Engineer: The target is the ribosomal silencing factor RsfS from Clostridia, and the binder is a nanobody.

Target sequence: MDQKAIALAAAKALDAKRGKDIVVLKVDEMTVITDYMVIATGRSVPQVKALAENVEEELAKLDLFARRREGVNEGHWCILDYGDVMVHIFHEQDREYYQLERLWSNGTNEVEFESDGNETSAEE

Starting nanobody: QLQLVESGGGLVQAGGSMRLSCAASGTIRYYAIGWHRQAPGKQRELVAKIQWHGWDVDDSVKGRFTISRDNTKNTVYLQMNSLKVEDTAVYYCAAELYFFPGEEYWGQGTQVTVSS

Here is the predicted structure of the unmutated complex.
């Protein structure tokens, strides 16, 4: 499956569960670590965990499984590593503290993502 | 700011073993952690590194040194076996936040002396 399509599917899963400030960055020309970073914010520890779990659930329907997952139980900075796509889900305070996109967004590498409204899920 | 404190150094005879510890003031889950050493009159050199997807050691210590981490104790270990006199150095622990290259934190170092 195309890694851009994987990144957008993850973003859709985050949006479906009301992920905040969802950003998709194409980073393949900046690093060899991964090709895309998907970054989102949860408003609480339980929401961060739920966002991570929904990404895993939705991508599993596409026969995609994270090679590694970190921080899901703590709910402050969750990382789901799909290889060419890395999904980062921060608690609001941790998003503000780390500001991951400061290093990885250059103003031209954001992938357009059309949200139905980050504050509302159509699949509730 | 992450603070790092090394321990476990000292005097050891050639052929012996020693384990260094690097204790962090906070979570090390998201950091690449390296051990560096600086022998008298030499430049500081990377000896071992543990990162997101694995670890490796410098060719000069391969088969003798291993690096490991315990995220629950926020501690990284350097196991040094079959020590040689040329392993004598000050050993430093350094941490770099994995997705933030260029932001490094360093310990004060611990002396390792290998006598013949």
């Amino acid at each position: 499956m195309d890694q851009k399509a994987i990144a957008l599917a993850a973003a859709k899963a985050l949006d479906a569960k009301r992920g905040k400030d969802i950003v998709v960055l194409k980073v393949d020309e900046m690093t060899v670590i991964t090709d895309y970073m998907v970054i989102a914010t949860g408003r609480s520890v339980p929401q961060v965990k739920a966002l991570a779990e929904n990404v895993e659930e939705e991508l599993a329907k596409l026969d995609l499984f994270a090679r590694r997952r970190e921080g899901v139980n703590e709910g402050h900075w969750c990382i789901l590593d799909y290889g060419d796509v890395m999904v980062h889900i921060f608690h609001e305070q941790d998003r503000e503290y780390y500001q991951l996109e400061r290093l990885w967004s250059n103003g031209t590498n954001e992938v357009e993502f059309e949200s139905d409204g980050n504050e509302t899920s159509a699949e509730e | 700011q992450l603070q790092l404190v090394e321990s476990g150094g000292g005097l050891v005879q050639a052929g012996g073993s020693m384990r260094l510890s690097c204790a962090a003031s906070g979570t090390i889950r998201y950091y690449a952690i390296g051990w560096h050493r600086q022998a008298p009159g030499k430049q500081r050199e990377l000896v071992a590194k543990i990162q997101w997807h694995g670890w490796d050691v410098d060719d000069s210590v391969k088969g003798r040194f291993t690096i490991s981490r315990d995220n629950t104790k926020n501690t990284v270990y350097l196991q040094m076996n079959s020590l040689k006199v040329e392993d004598t150095a000050v050993y430093y622990c350094a941490a770099e936040l994995y997705f933030f290259p260029g932001e490094e934190y360093w310990g004060q170092g611990t002396q390792v002396t290998v006598s013949s």

What is the site like?

Analyst: Target strands supply Trp77 and Ile79 alongside charged Arg68, Glu70 and Asp81, while helices contribute Glu74, Tyr98, Leu100, Leu103 and Trp104. Each chain is numbered sequentially, without an antibody numbering scheme. All structures and outcomes here are computed predictions, not measurements.

Engineer: What does Trp52Ile do in the binder's CDR2 loop?

Analyst: It ranks lower than the start. Trp52 lies against target Arg68, Glu70 and Ile79, hydrogen-bonding to Asp81 and, through its backbone, to Arg68. The variant has no reliable pose, but isoleucine probably cannot replace the broad ring and its NH donor.

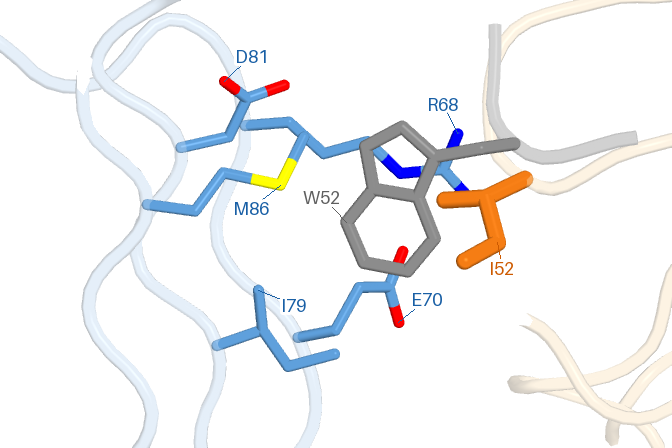
Trp52Ile is overlaid on the starting pose near target Arg68, Ile79 and Asp81, with the old side chain gray, the new one orange and target residues blue. Only one of the repeated predictions is pictured each time, with dashes for its possible hydrogen bonds; the description keeps to bonds found in a majority of the models.

Engineer: And Phe99Arg, in CDR3?

Analyst: The modelled interaction gets weaker. Phe99 nestles against target Met37, Trp77, Met86 and His88, with a hydrogen bond from its backbone to Trp104. Arginine's placement is uncertain, though a charge likely suits this largely nonpolar patch poorly.

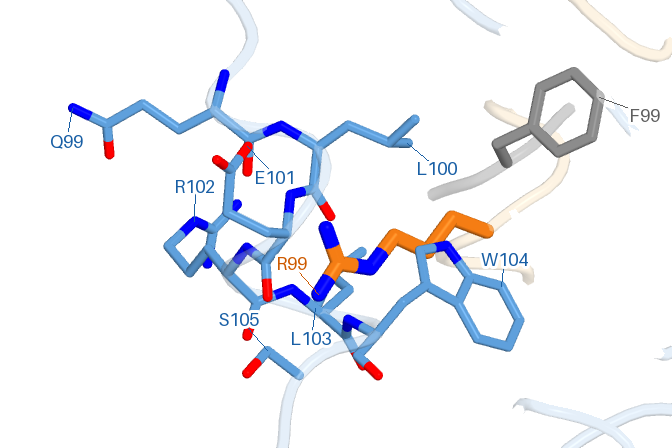
Phe99Arg is overlaid on the starting pose near target Leu100, Leu103 and Trp104.

Engineer: What about Phe99Ile?

Analyst: It also ranks below the start, and its geometry is unresolved. Isoleucine is nonpolar, so the patch around target Met86 and His88 may need the reach and flat face of a ring as well.

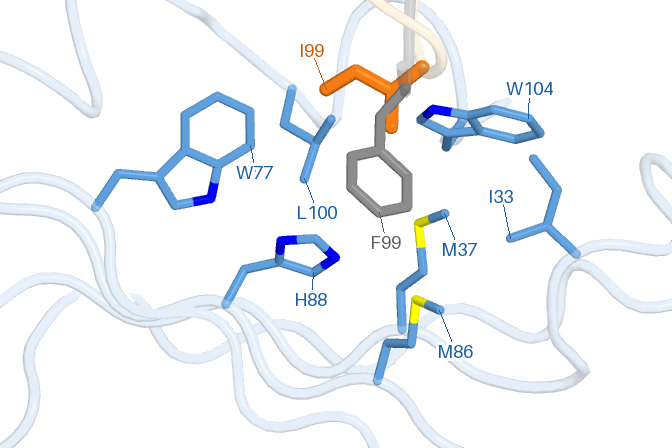
Phe99Ile is shown on the starting pose among target Met37, Trp77, Met86 and His88.

Engineer: How does Gln51Lys in CDR2 fare?

Analyst: It is predicted to bind more tightly and becomes the current lead. Gln51 has no consistent target contact, and lysine only grazes target Arg68. Elsewhere, binder Leu97 gains packing against target Trp77. The effect may be indirect, since lysine's own contact doesn't explain it.

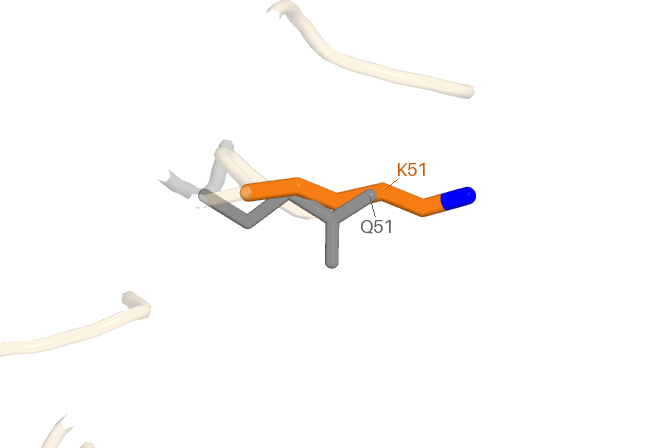
Gln51Lys is shown with no target residue near enough to draw.

Engineer: With Lys51 in place, what does Phe100Leu do in CDR3?

Analyst: This variant ranks higher and takes over as the current lead. Leucine meets the same target residues as phenylalanine: Tyr98, Leu100 and Leu103. Binder Leu97 loses its contact with target Trp77. A smaller hydrophobic side chain may fit this helical patch more comfortably, though the contacts show no clear cause.

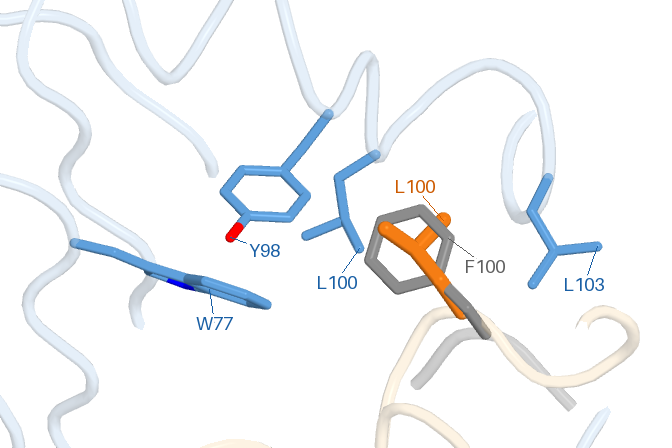
Phe100Leu is shown beside target Tyr98, Leu100 and Leu103.

Engineer: What happens with Arg29Leu in CDR1?

Analyst: Predicted binding is much weaker. Arg29 rests against target Glu70 and forms salt bridges with Glu70 and Glu74. No dependable pose emerges with leucine, which has no charge to pair with those acids.

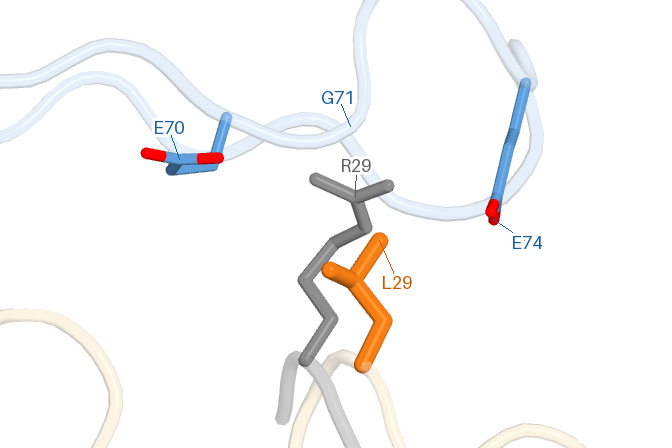
Arg29Leu is shown near target Glu70 and Glu74.

Engineer: And its neighbour, Tyr30Asn?

Analyst: That ranks far below the current lead. Tyr30 lies against target Trp77 and Ile79 and hydrogen-bonds to the Trp77 backbone. Asparagine's position is uncertain, but it is probably too short and polar to do both jobs.

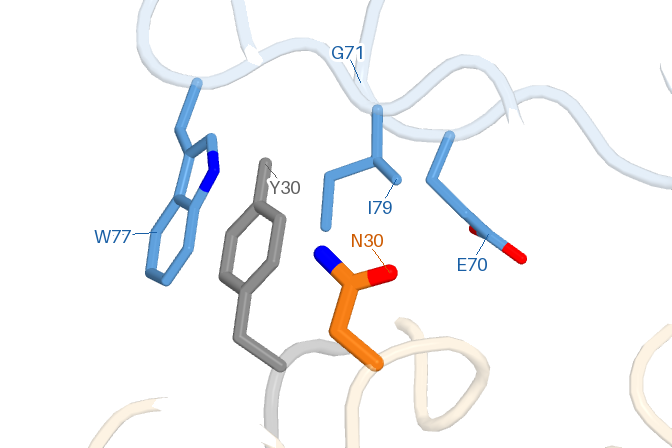
Tyr30Asn is shown near target Trp77 and Ile79.

Engineer: What about Arg29Asp/Tyr98Phe?

Analyst: The modelled interaction gets much weaker, with no trustworthy pose. Aspartate would put a negative charge where arginine pairs with target Glu70 and Glu74. The binder's Tyr98, in CDR3, only brushes target Ile33 and Arg68. Charge reversal seems the likelier cause, but neither mutation is tested alone.

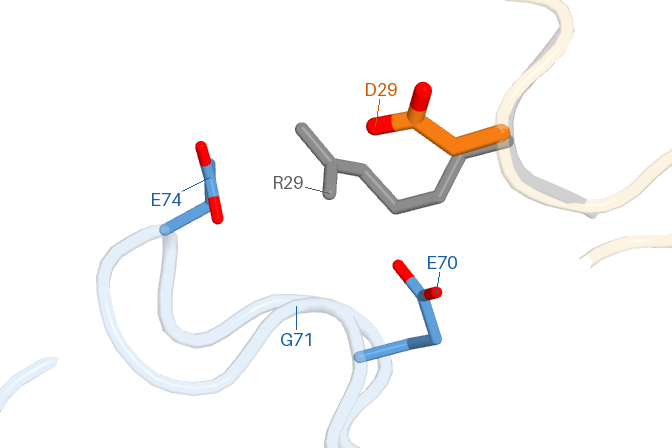
Arg29Asp is overlaid on the earlier pose near target Glu70 and Glu74.

Engineer: How does Trp52Arg/Phe99Gln compare?

Analyst: It ranks far lower and cannot be placed reliably. In the current lead, both rings contact target Ile79 and Met86, and Phe99 also meets Ile33 and His88. Polar replacements plausibly break up this shared packing, though their separate effects are unknown.

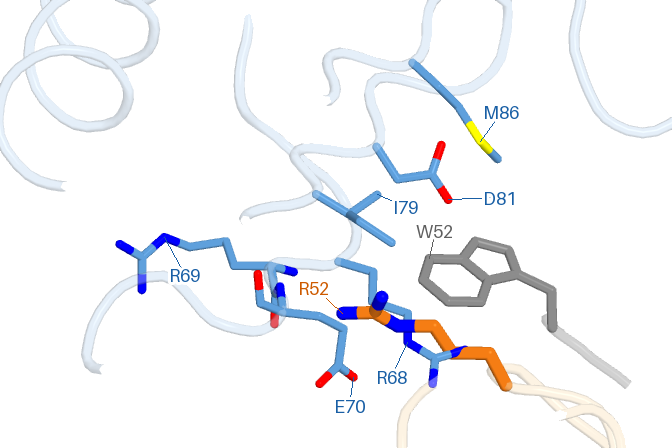
Trp52Arg is shown on the earlier pose near target Arg68, Ile79, Asp81 and Met86.

Engineer: And Trp52Gln by itself?

Analyst: It is predicted to bind much more weakly, with uncertain geometry. Glutamine could in principle donate a hydrogen bond to target Asp81, which suggests that tryptophan's broad packing surface matters too.

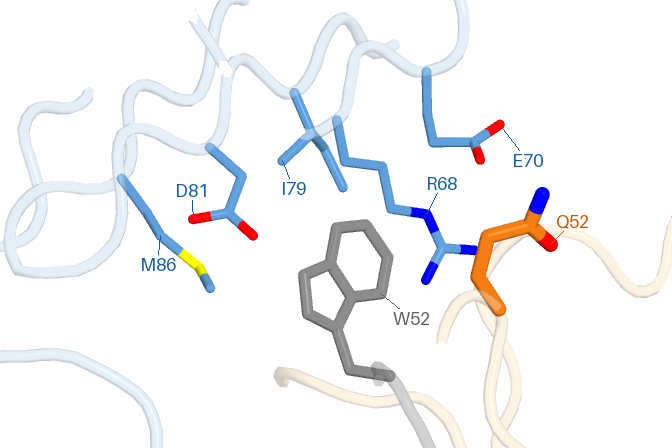
Trp52Gln is overlaid on the earlier pose near target Glu70, Ile79 and Asp81.

Engineer: What does Tyr30Trp do?

Analyst: It ranks far lower, and no clear pose emerges. Tryptophan is aromatic but bulkier and lacks the hydroxyl, so it may not reproduce tyrosine's fit against target Ile79 or its bond to the Trp77 backbone.

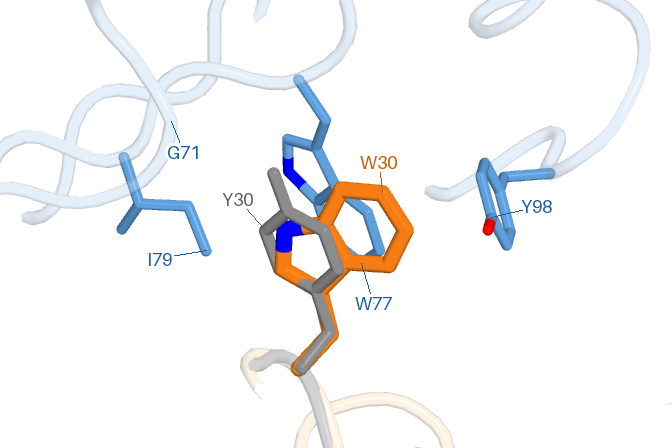
Tyr30Trp is shown on the earlier pose beside target Trp77 and Ile79.

Engineer: What about Arg29Glu/Phe99Ser?

Analyst: Much weaker binding is predicted. The arrangement is unresolved, but glutamate would face the target acids that Arg29 pairs with, and serine removes the ring lying against target Met86 and His88. Either or both could be responsible.

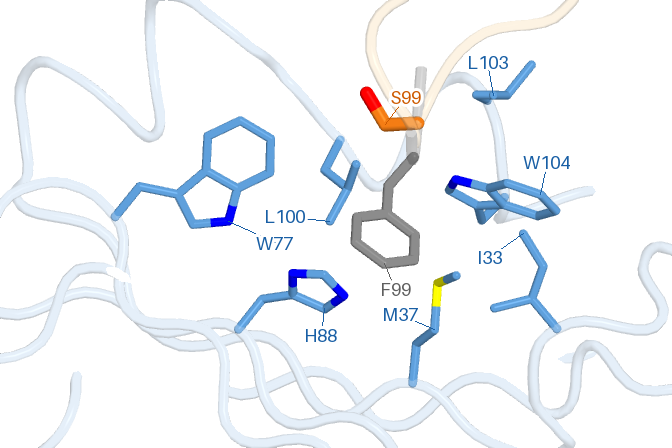
Phe99Ser is overlaid on the earlier pose near target Ile33, His88 and Trp104.

Engineer: What about His53Arg/Trp55Thr, both in CDR2?

Analyst: The modelled interaction gets much stronger, making this the current lead, with Lys51 and Leu100 retained in the binder. His53 hydrogen-bonds to target Asp81. Arginine forms a salt bridge there and also hydrogen-bonds to the backbones of target Ile33 and Gly83, despite sitting near positively charged target Arg67.

Position 55 makes no lasting target contact before or after, and binder Arg69 no longer sits close to the like charge of target Arg68. Arginine's reach and charge at 53 offer a plausible explanation, but the gain belongs to the pair.

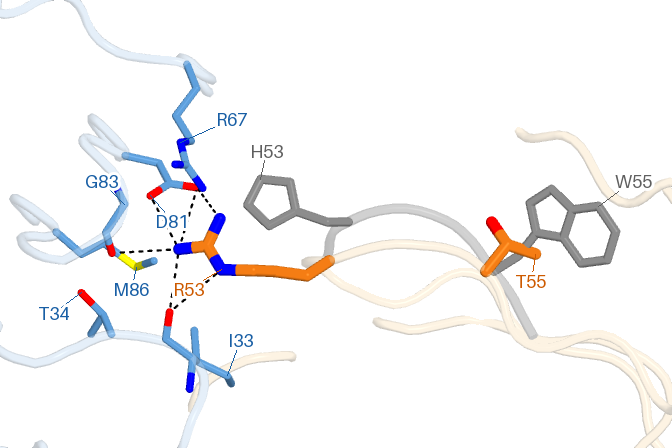
His53Arg/Trp55Thr is shown with target Ile33, Arg67, Asp81 and Gly83.

Engineer: From there, how does Tyr30Val/Arg53Tyr fare?

Analyst: It ranks far below the current lead and lacks a reliable pose. Valine has no hydroxyl for the backbone of target Trp77, and tyrosine cannot form a salt bridge with target Asp81. Both losses may contribute.

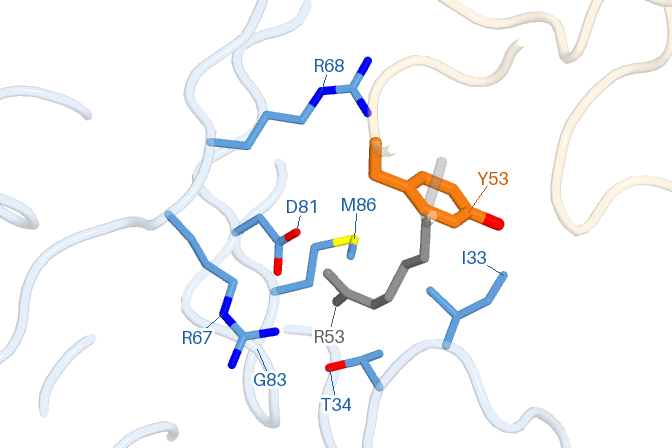
Arg53Tyr is overlaid on the earlier pose near target Ile33, Asp81 and Gly83.

Engineer: And Trp52Asp?

Analyst: It is expected to bind much more weakly. Its placement is uncertain, but aspartate removes the ring and would bring negative charge near target Glu70 and Asp81. Since every replacement tried here ranks lower, losing the ring is the likeliest common cause.

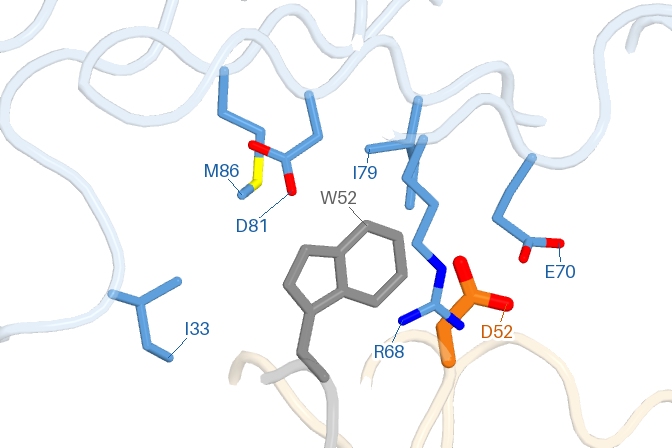
Trp52Asp is shown on the earlier pose near target Glu70, Ile79 and Asp81.

Engineer: What does Tyr30Val do alone?

Analyst: The modelled interaction gets much weaker even with Arg53 intact, and the pose is unresolved. Alongside the asparagine and tryptophan variants, this suggests that target Trp77 and Ile79 favor tyrosine's particular combination of ring and hydroxyl.

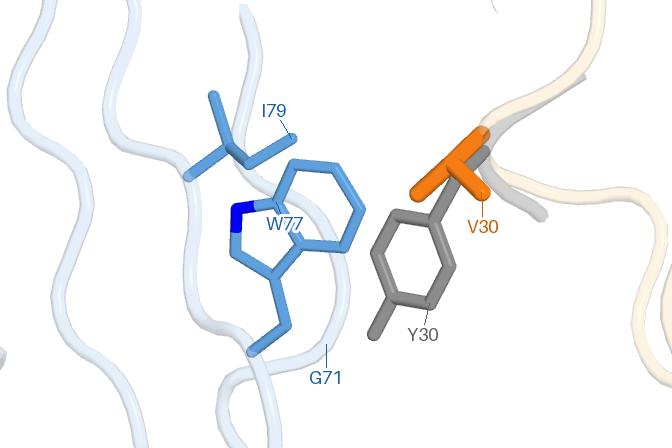
Tyr30Val is overlaid on the earlier pose near target Gly71, Trp77 and Ile79.

Engineer: And Phe99Ser alone?

Analyst: It ranks far lower, without a dependable pose. Serine's backbone could still bond to target Trp104, so the likely cost is lost packing against target Ile33, Ile79, Met86 and His88.

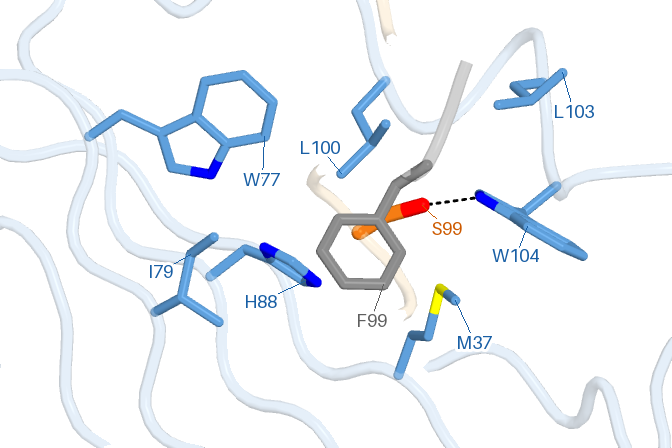
Phe99Ser is shown near target Ile79, His88 and Trp104.

Engineer: Which design ranks highest overall?

Analyst: The one carrying Gln51Lys/His53Arg/Trp55Thr/Phe100Leu. It ranks far above the start, and its interface is predicted with confidence.

Its sequence: QLQLVESGGGLVQAGGSMRLSCAASGTIRYYAIGWHRQAPGKQRELVAKIKWRGTDVDDSVKGRFTISRDNTKNTVYLQMNSLKVEDTAVYYCAAELYFLPGEEYWGQGTQVTVSS

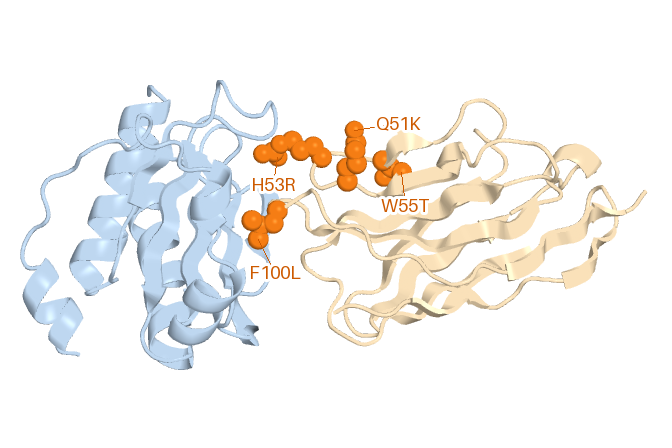
The final complex shows the target in pale blue and the binder in pale orange, with side chains that differ from the start as orange spheres.

Engineer: What does this target want from a binder?

Analyst: The predictions favor an aromatic core on the binder: Tyr30 against target Trp77 and Ile79, Trp52 spanning target Arg68, Ile79 and Asp81, and Phe99 against target Met86 and His88. Around it, they favor arginine at 29 for target Glu70 and Glu74, and arginine at 53 for target Asp81, introduced together with threonine at 55. Leucine at binder position 100 suits the hydrophobic helical patch, supported by binder Leu97 and Pro101. Lysine at 51 is preferred for reasons that remain unclear.

They argue against removing or reversing the charge at 29, and against giving up the rings at 30, 52 or 99 for aliphatic, polar or charged side chains. At 30, even the larger ring of tryptophan ranks far lower.